Student: I want to learn what makes a binder better against one target, a cyanovirin-N domain-containing protein from an unclassified Rotaria species. The binder is a nanobody, numbered straight along its chain rather than by an antibody scheme.
Target sequence: MSGFDRSSRDISLNGTILRATCKQADGTTDSHATLDLNSCIANINGKLVPRSGGNFAASCSQIRLHGTILSCMANGIDGNEVPAQINLSNFIANTDGELVPSE
Starting binder: QVQLQESGGGLVQPGGSLRLSCAASGDISSIFSIGWYRQSPGKQRELVATIDSDGETMHVYSVKGRFTISRENAKNAWYLQMNSLKPEDTGVYYCHAIDFDLRDSWGQGTQVTVSS

Predicted complex (target, then binder):
Amino acid sequence: MSGFDRSSRDISLNGTILRATCKQADGTTDSHATLDLNSCIANINGKLVPRSGGNFAASCSQIRLHGTILSCMANGIDGNEVPAQINLSNFIANTDGELVPSE
Amino acid sequence: QVQLQESGGGLVQPGGSLRLSCAASGDISSIFSIGWYRQSPGKQRELVATIDSDGETMHVYSVKGRFTISRENAKNAWYLQMNSLKPEDTGVYYCHAIDFDLRDSWGQGTQVTVSS
């Protein structure tokens, strides 16, 4: 049940910390949720992929969020930096007011 | 270094379709990613869809199955095909480019109005 943006607003990034105001399952209560994206994204040869404990920021720079699209300059196969993107909505859910990455 | 020009907006009934176009000029080979954003009155500009230089597309959840981003290489143009339009799709739609150094370029926007 990804697609946290269906039930969340004020989506932002501070460093590697995703922040959002997520609606709880009751439909009326908001939670100010955070998720450290290093816990759920890896850089694999210049591509960002969902991965538990992936620690993507160790090999990425210029980390930015546009809507739900995370972008960065990622170290690639030959050590060159390349641009990379991943859509957080494809693997992060709002579960009862918490930002939860899916497997 | 890249200039973007949107077109194709207009007034449409719920359930209708529109195709937005984004024409690019300037240093087009530097474009890494093209995106469509929209801004409803009183709200922040929000992402709708992206397509990168490898042709990989991403669509936000609220438009999946209804909107399709695409590219026509021969015309240096990108499109947003919007089907099954709803009143909540009303807003100004902007074309956005990110180059290979992650620098931004924005178009002027085109109005889409879905009347209920």
How does the starting design sit?

Tutor: It is modelled against a mostly stranded face of the target. In the binder's CDR1, F32 packs on the target's P83, A84 and Q85, and S33 hydrogen-bonds to Q85. In CDR2, M58 covers I69, I86 and N87. In CDR3, F100 rests on P83, L102 packs on C72 and M73 while its backbone hydrogen-bonds to R64, and D104 forms a salt bridge with R64. The framework helps too: Y37 meets H66, L47 meets I69, and Y61 meets R6. Keep in mind that all of this, structures and effects alike, comes from a structure prediction model; nobody has measured binding.

Student: Start with CDR1. What is the expected affinity change for the F32→T variant?

Tutor: A decrease, by prediction. F32 lies against the target's P83, A84 and Q85, and with threonine there the model no longer places this residue reliably. Threonine is small and has no aromatic ring, so it probably can't cover that patch as phenylalanine does. The starting design stays the best design so far.

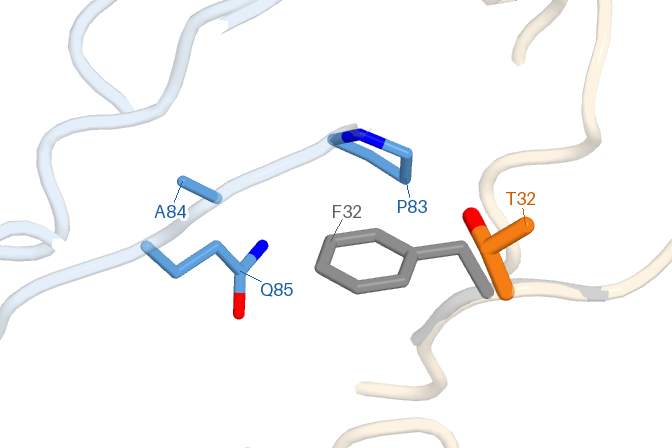
Close-up of F32→T with the target's P83, A84 and Q85; the old side chain is gray, the new one orange and the target's residues blue. Here and below, any dashes link polar atoms that lie close in one sampled model; the text follows the consensus of the predictions, so the two can differ.

Student: Now CDR3. Is D104→E favourable or unfavourable for binding? The charge stays the same and the side chain gets longer.

Tutor: Favourable, the model predicts. D104 already has a salt bridge with the target's R64. E104 keeps it and adds a hydrogen bond to H66, perhaps because the longer acid can reach both. There is a cost elsewhere, as L47 loses its packing on I69 and M58 its packing on I86. E104 is carried forward in the new best design.

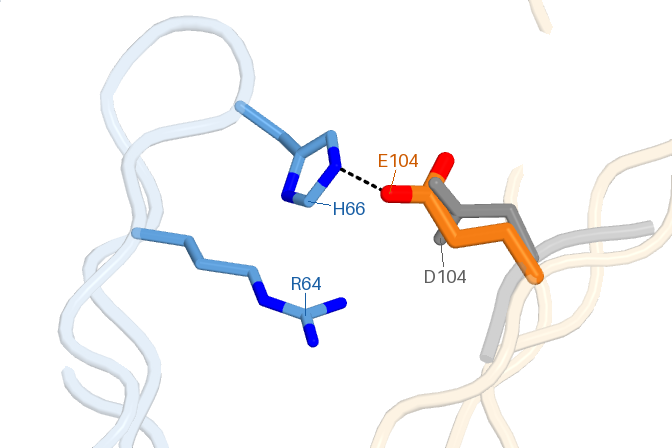
Close-up of D104→E with the target's R64 and H66.

Student: How does the F32→R + S33→R variant compare with the best design so far in its affinity for the target?

Tutor: It is predicted to fall far short. F32 has been packing on P83, A84 and Q85, while S33 now only grazes Q85. Neither arginine settles into a dependable position in the model. Swapping an aromatic side chain for a charged one plausibly costs the hydrophobic cover over P83, but the edits come together, so their shares can't be separated. Neither is kept.

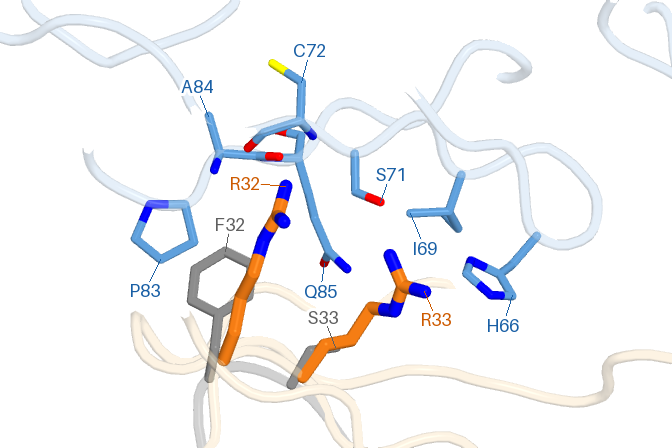
Close-up of F32→R + S33→R, with target residues including P83, A84, Q85 and I69.

Student: Take F32→T again, this time on the design that carries E104. Is it expected to increase the affinity of the binder for the target?

Tutor: No; a large decrease is expected. The picture repeats: F32 packs on the target's P83, A84 and Q85, and T32 has no reliable placement there. The improved contacts at E104 evidently don't make up for it in the model. The likely reason is also the same, a small side chain where a broad aromatic one was. F32 stays.

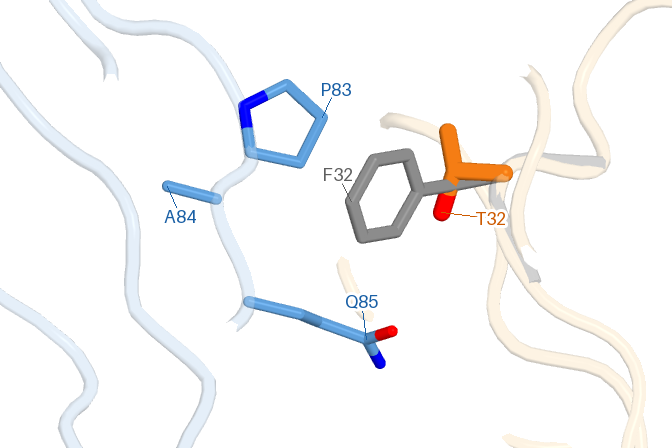
Close-up of F32→T on the E104 design, with the target's P83, A84 and Q85.

Student: What's the likely effect of F100→R + D101→R? That puts two positive charges side by side in CDR3.

Tutor: Likely a large gain in binding, as predicted. Yet the contacts hardly move. R100 still packs on the target's P83, as F100 did, and R101 only skims Q62 and M73, as D101 did. The contacts therefore don't explain the gain. The change in charge may matter, but that is a guess, and nothing here tells us which arginine helps. Both are carried forward.

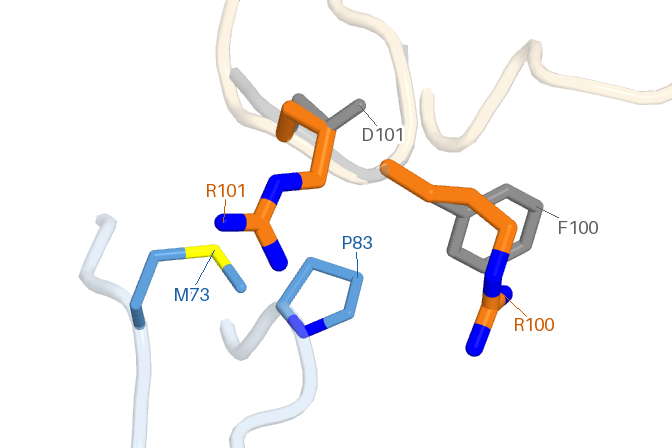
Close-up of F100→R + D101→R with the target's M73 and P83.

Student: Back to CDR1. What is the expected affinity change for the F32→E + S33→P variant?

Tutor: A large decrease, according to the model. F32 gives up its packing on P83, A84 and Q85, S33 its light touch on Q85, and neither replacement is placed with confidence. A negative charge is a poor substitute for an aromatic ring against a proline and an alanine, which may be part of the trouble. The proline's own share can't be isolated. The best design so far is unchanged.

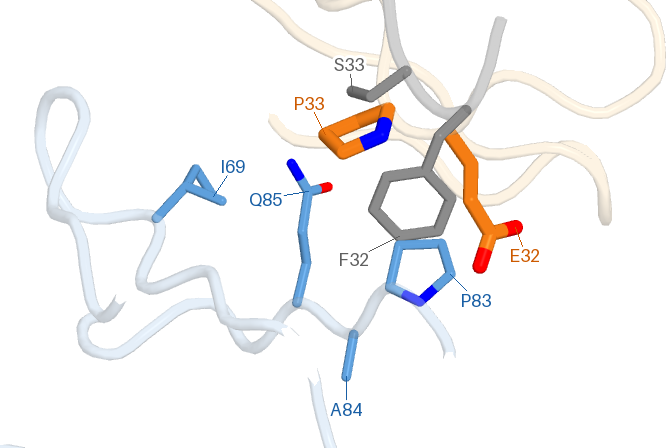
Close-up of F32→E + S33→P with the target's I69, P83, A84 and Q85.

Student: Is T50→V + E104→Q favourable or unfavourable? One edit is in CDR2, the other in CDR3.

Tutor: Unfavourable, and strongly so by prediction. Q104 loses both the salt bridge with the target's R64 and the hydrogen bond to H66, keeping only a faint touch on H66. Glutamine has no charge, so it can't form that salt bridge. V50 stays on the margin, near I69 and Q85. L47 regains packing on I69 and M58 packs on N87, but this doesn't rescue the variant. The lost charge is a natural suspect, though T50→V may contribute. Neither edit is kept.

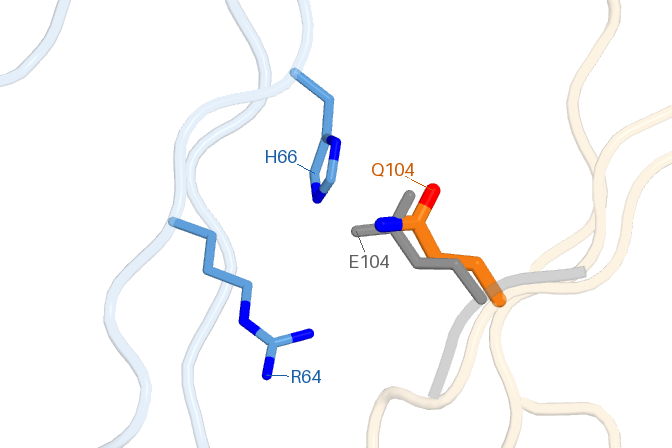
Close-up of E104→Q, from the variant that also carries T50→V, with the target's R64 and H66.

Student: How does D52→L, in CDR2, compare with the best design so far?

Tutor: It is predicted to outperform it. D52 merely brushes the target's Q85, whereas L52 packs on I69, a pairing of two greasy side chains that probably suits this spot better than an acid. Its neighbours engage as well: T50 packs on I69, the backbone of S53 hydrogen-bonds to Q85, and E56 hydrogen-bonds to N90. L52 joins the best design.

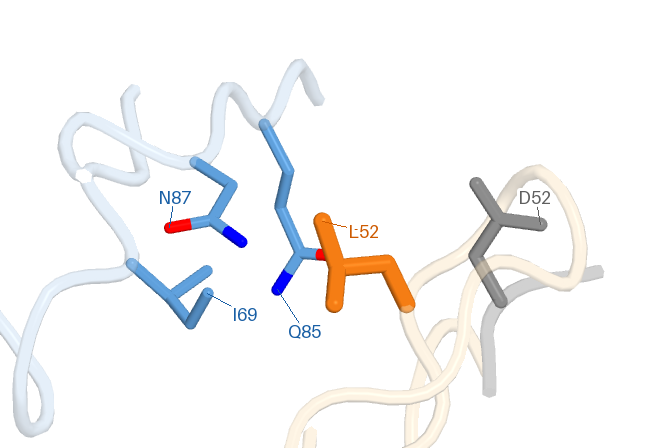
Close-up of D52→L with the target's I69, Q85 and N87.

Student: Is H96→K, at the start of CDR3, expected to increase the affinity of the binder for the target?

Tutor: No; a decrease is expected. Position 96 itself changes little, with only a slight touch on the target's H66 before and after. The visible loss is at E104, which drops its salt bridge with R64 and its packing on H66. The added positive charge may disturb that charged pairing, though this is an inference. H96 remains.

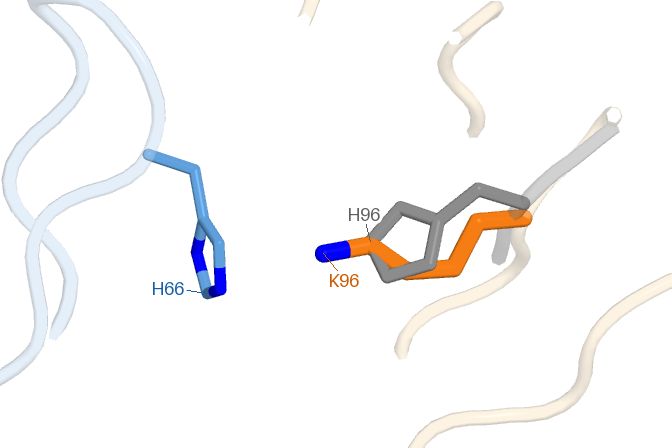
Close-up of H96→K with the target's H66.

Student: What's the likely effect of S53→T? It's a modest change, one extra methyl group in CDR2.

Tutor: Likely a loss in binding, the model says. The backbone of S53 hydrogen-bonds to the target's Q85, and T53 retains only a glancing contact there. L102 also stops packing on S71. The bulkier side chain may shift the loop just enough to break the backbone bond. S53 stays.

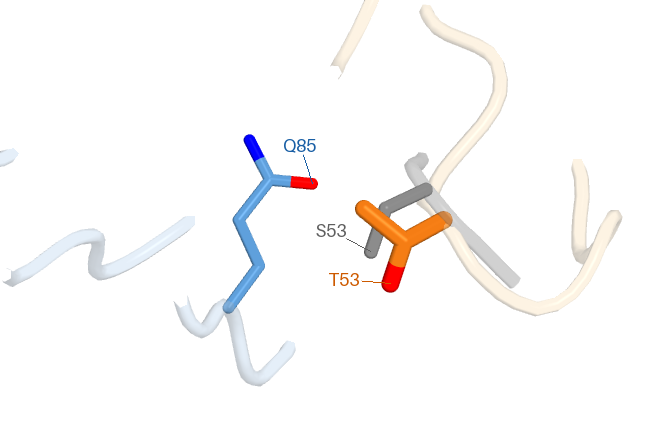
Close-up of S53→T with the target's Q85.

Student: What is the expected affinity change for the L52→E variant?

Tutor: A large predicted decrease. L52 packs on the target's I69, while E52 turns up against Q85 instead. The backbone bond from S53 to Q85 and the bond from E56 to N90 both vanish, and L102 loses S71; M58 gaining N87 doesn't offset this. A charged side chain is a poor match for I69, which fits the earlier gain from replacing D52. L52 is retained.

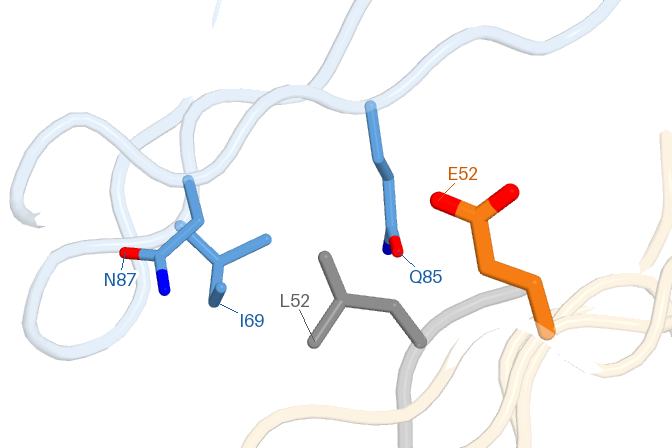
Close-up of L52→E with the target's I69, Q85 and N87.

Student: Is I98→P, within CDR3, favourable or unfavourable for binding?

Tutor: Unfavourable, by a wide predicted margin. I98 touches the target's H66 and Q85 only lightly, and P98 holds no steady contact. E104 loses its packing on H66, although Y37 picks up packing on that same residue. Since the direct contacts at 98 are so slight, the harm may come from proline's rigidity altering the loop. I98 stays in the best design so far.

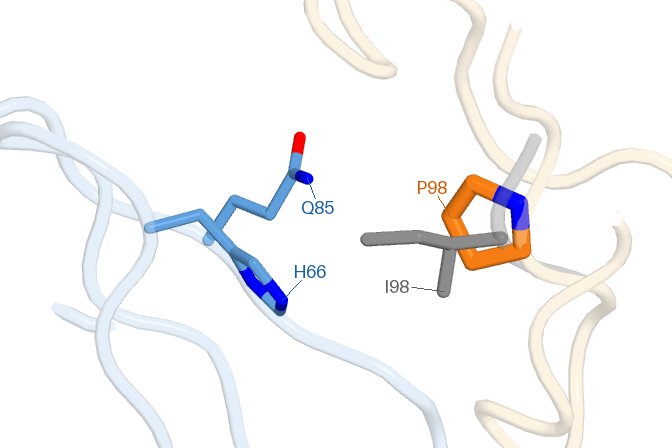
Close-up of I98→P with the target's H66 and Q85.

Student: How does the S33→L variant compare with the best design so far? Here S33 changes alone.

Tutor: It is predicted to fall short. S33 hydrogen-bonds to the target's Q85, and L33 packs on Q85 instead, since leucine's side chain can't hydrogen-bond. S53 gains a bond to Q85, but E104 loses its salt bridge with R64 and both its contacts with H66. Why an edit in CDR1 should unsettle E104 isn't clear from the contacts. S33 is kept.

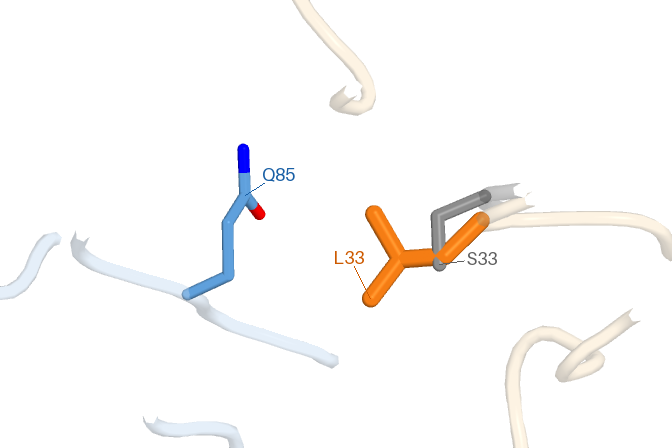
Close-up of S33→L with the target's Q85.

Student: Is F32→K + S53→N expected to increase the affinity of the binder for the target?

Tutor: No; a large decrease is expected. F32's packing on P83, A84 and Q85 goes, as does the S53 backbone bond to Q85, and the model places neither new residue dependably. Lysine, long and charged, lacks the aromatic surface that covers this patch, a likely part of the problem. How much N53 adds can't be told. Both edits are dropped.

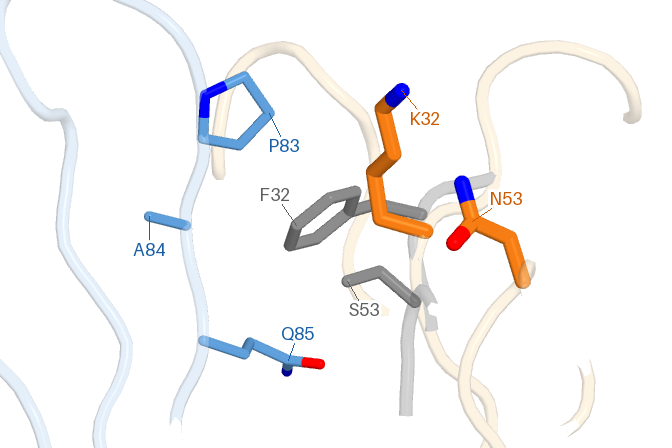
Close-up of F32→K + S53→N with the target's P83, A84 and Q85.

Student: What's the likely effect of L102→E in CDR3?

Tutor: Likely a large loss in binding, by prediction. L102 packs on the target's S71, C72 and M73, and its backbone hydrogen-bonds to R64. E102 has no trustworthy placement. Putting a negative charge where a hydrophobic side chain was packing on C72 and M73 is probably what hurts. L102 stays.

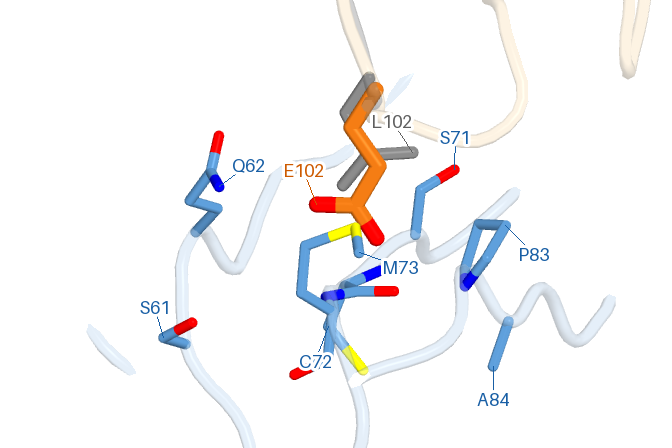
Close-up of L102→E, with target residues including S71, C72 and M73.

Student: What is the expected affinity change for the S33→V + R101→F variant?

Tutor: A decrease, as modelled. V33 loses the hydrogen bond to the target's Q85 and only grazes it, as its side chain is nonpolar; S53 gains a bond to Q85. F101 touches Q62 and M73 as faintly as R101 does. The lost bond is one candidate, but the two edits can't be pulled apart. The best design so far keeps S33 and R101.

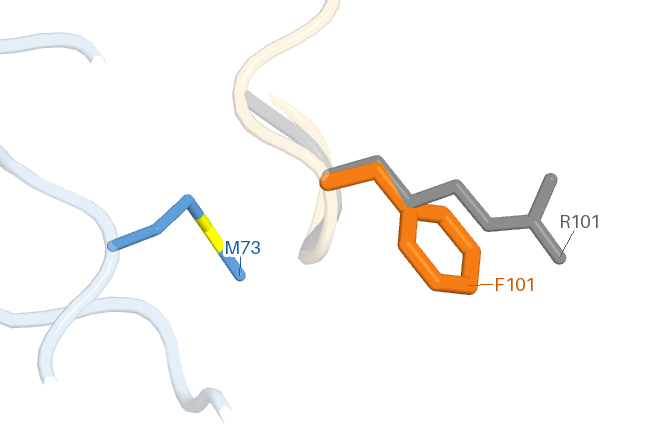
Close-up of R101→F, from the variant that also carries S33→V, with the target's M73.

Student: Is L52→V favourable or unfavourable? It stays hydrophobic but gets shorter.

Tutor: Unfavourable, and strongly so in the prediction. V52 leaves the target's I69 and just touches Q85. T50 also loses I69, S53 its backbone bond to Q85, and E56 its bond to N90. Y37 gains H66 and M58 gains N87, without making up the difference. Valine is probably too short to fill leucine's place. L52 stays.

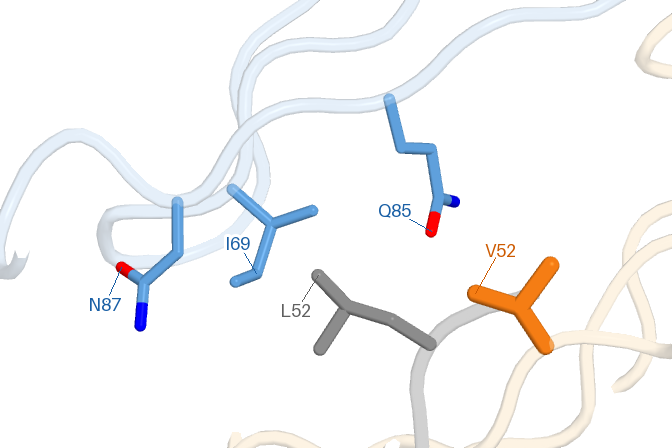
Close-up of L52→V with the target's I69, Q85 and N87.

Student: So which design comes out best overall?

Tutor: The one carrying D104→E, F100→R + D101→R and D52→L, predicted to bind far better than the start.
Final design: QVQLQESGGGLVQPGGSLRLSCAASGDISSIFSIGWYRQSPGKQRELVATILSDGETMHVYSVKGRFTISRENAKNAWYLQMNSLKPEDTGVYYCHAIDRRLRESWGQGTQVTVSS

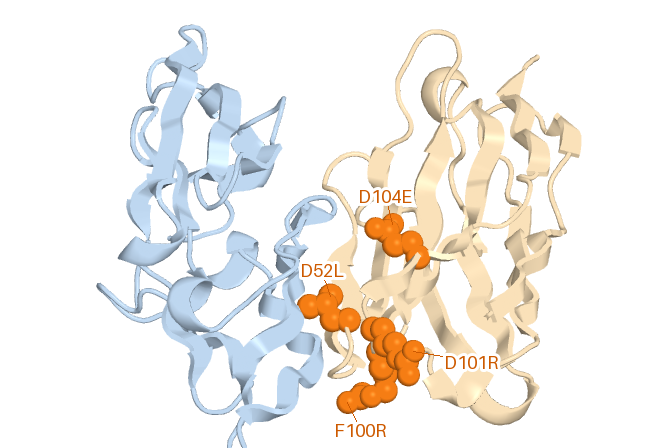
The whole final complex, with the target pale blue, the binder pale orange, and the side chains that differ from the start shown as orange spheres.

Student: What does this target want from a binder, then?

Tutor: The predictions favor an aromatic side chain at 32, over the target's P83, A84 and Q85; threonine fails there alone, and arginine, glutamate and lysine fail in company. They favor leucine at 52 against I69, with acids and the shorter valine both worse. Leucine also suits 102, beside S71, C72 and M73, where glutamate does badly.

Around these, they favor small, polar serines near Q85. At 33, leucine is worse, and valine, arginine and proline are worse in combinations. At 53, threonine is worse, and asparagine is worse alongside F32→K. Glutamate is preferred to aspartate at 104, facing R64 and H66; losing its charge looks harmful, though that test also changed T50.

The arginines at 100 and 101 are favored as a pair, for reasons the contacts don't show. What to avoid, on these predictions, is charge against the hydrophobic patches, proline at 98, and lysine at 96.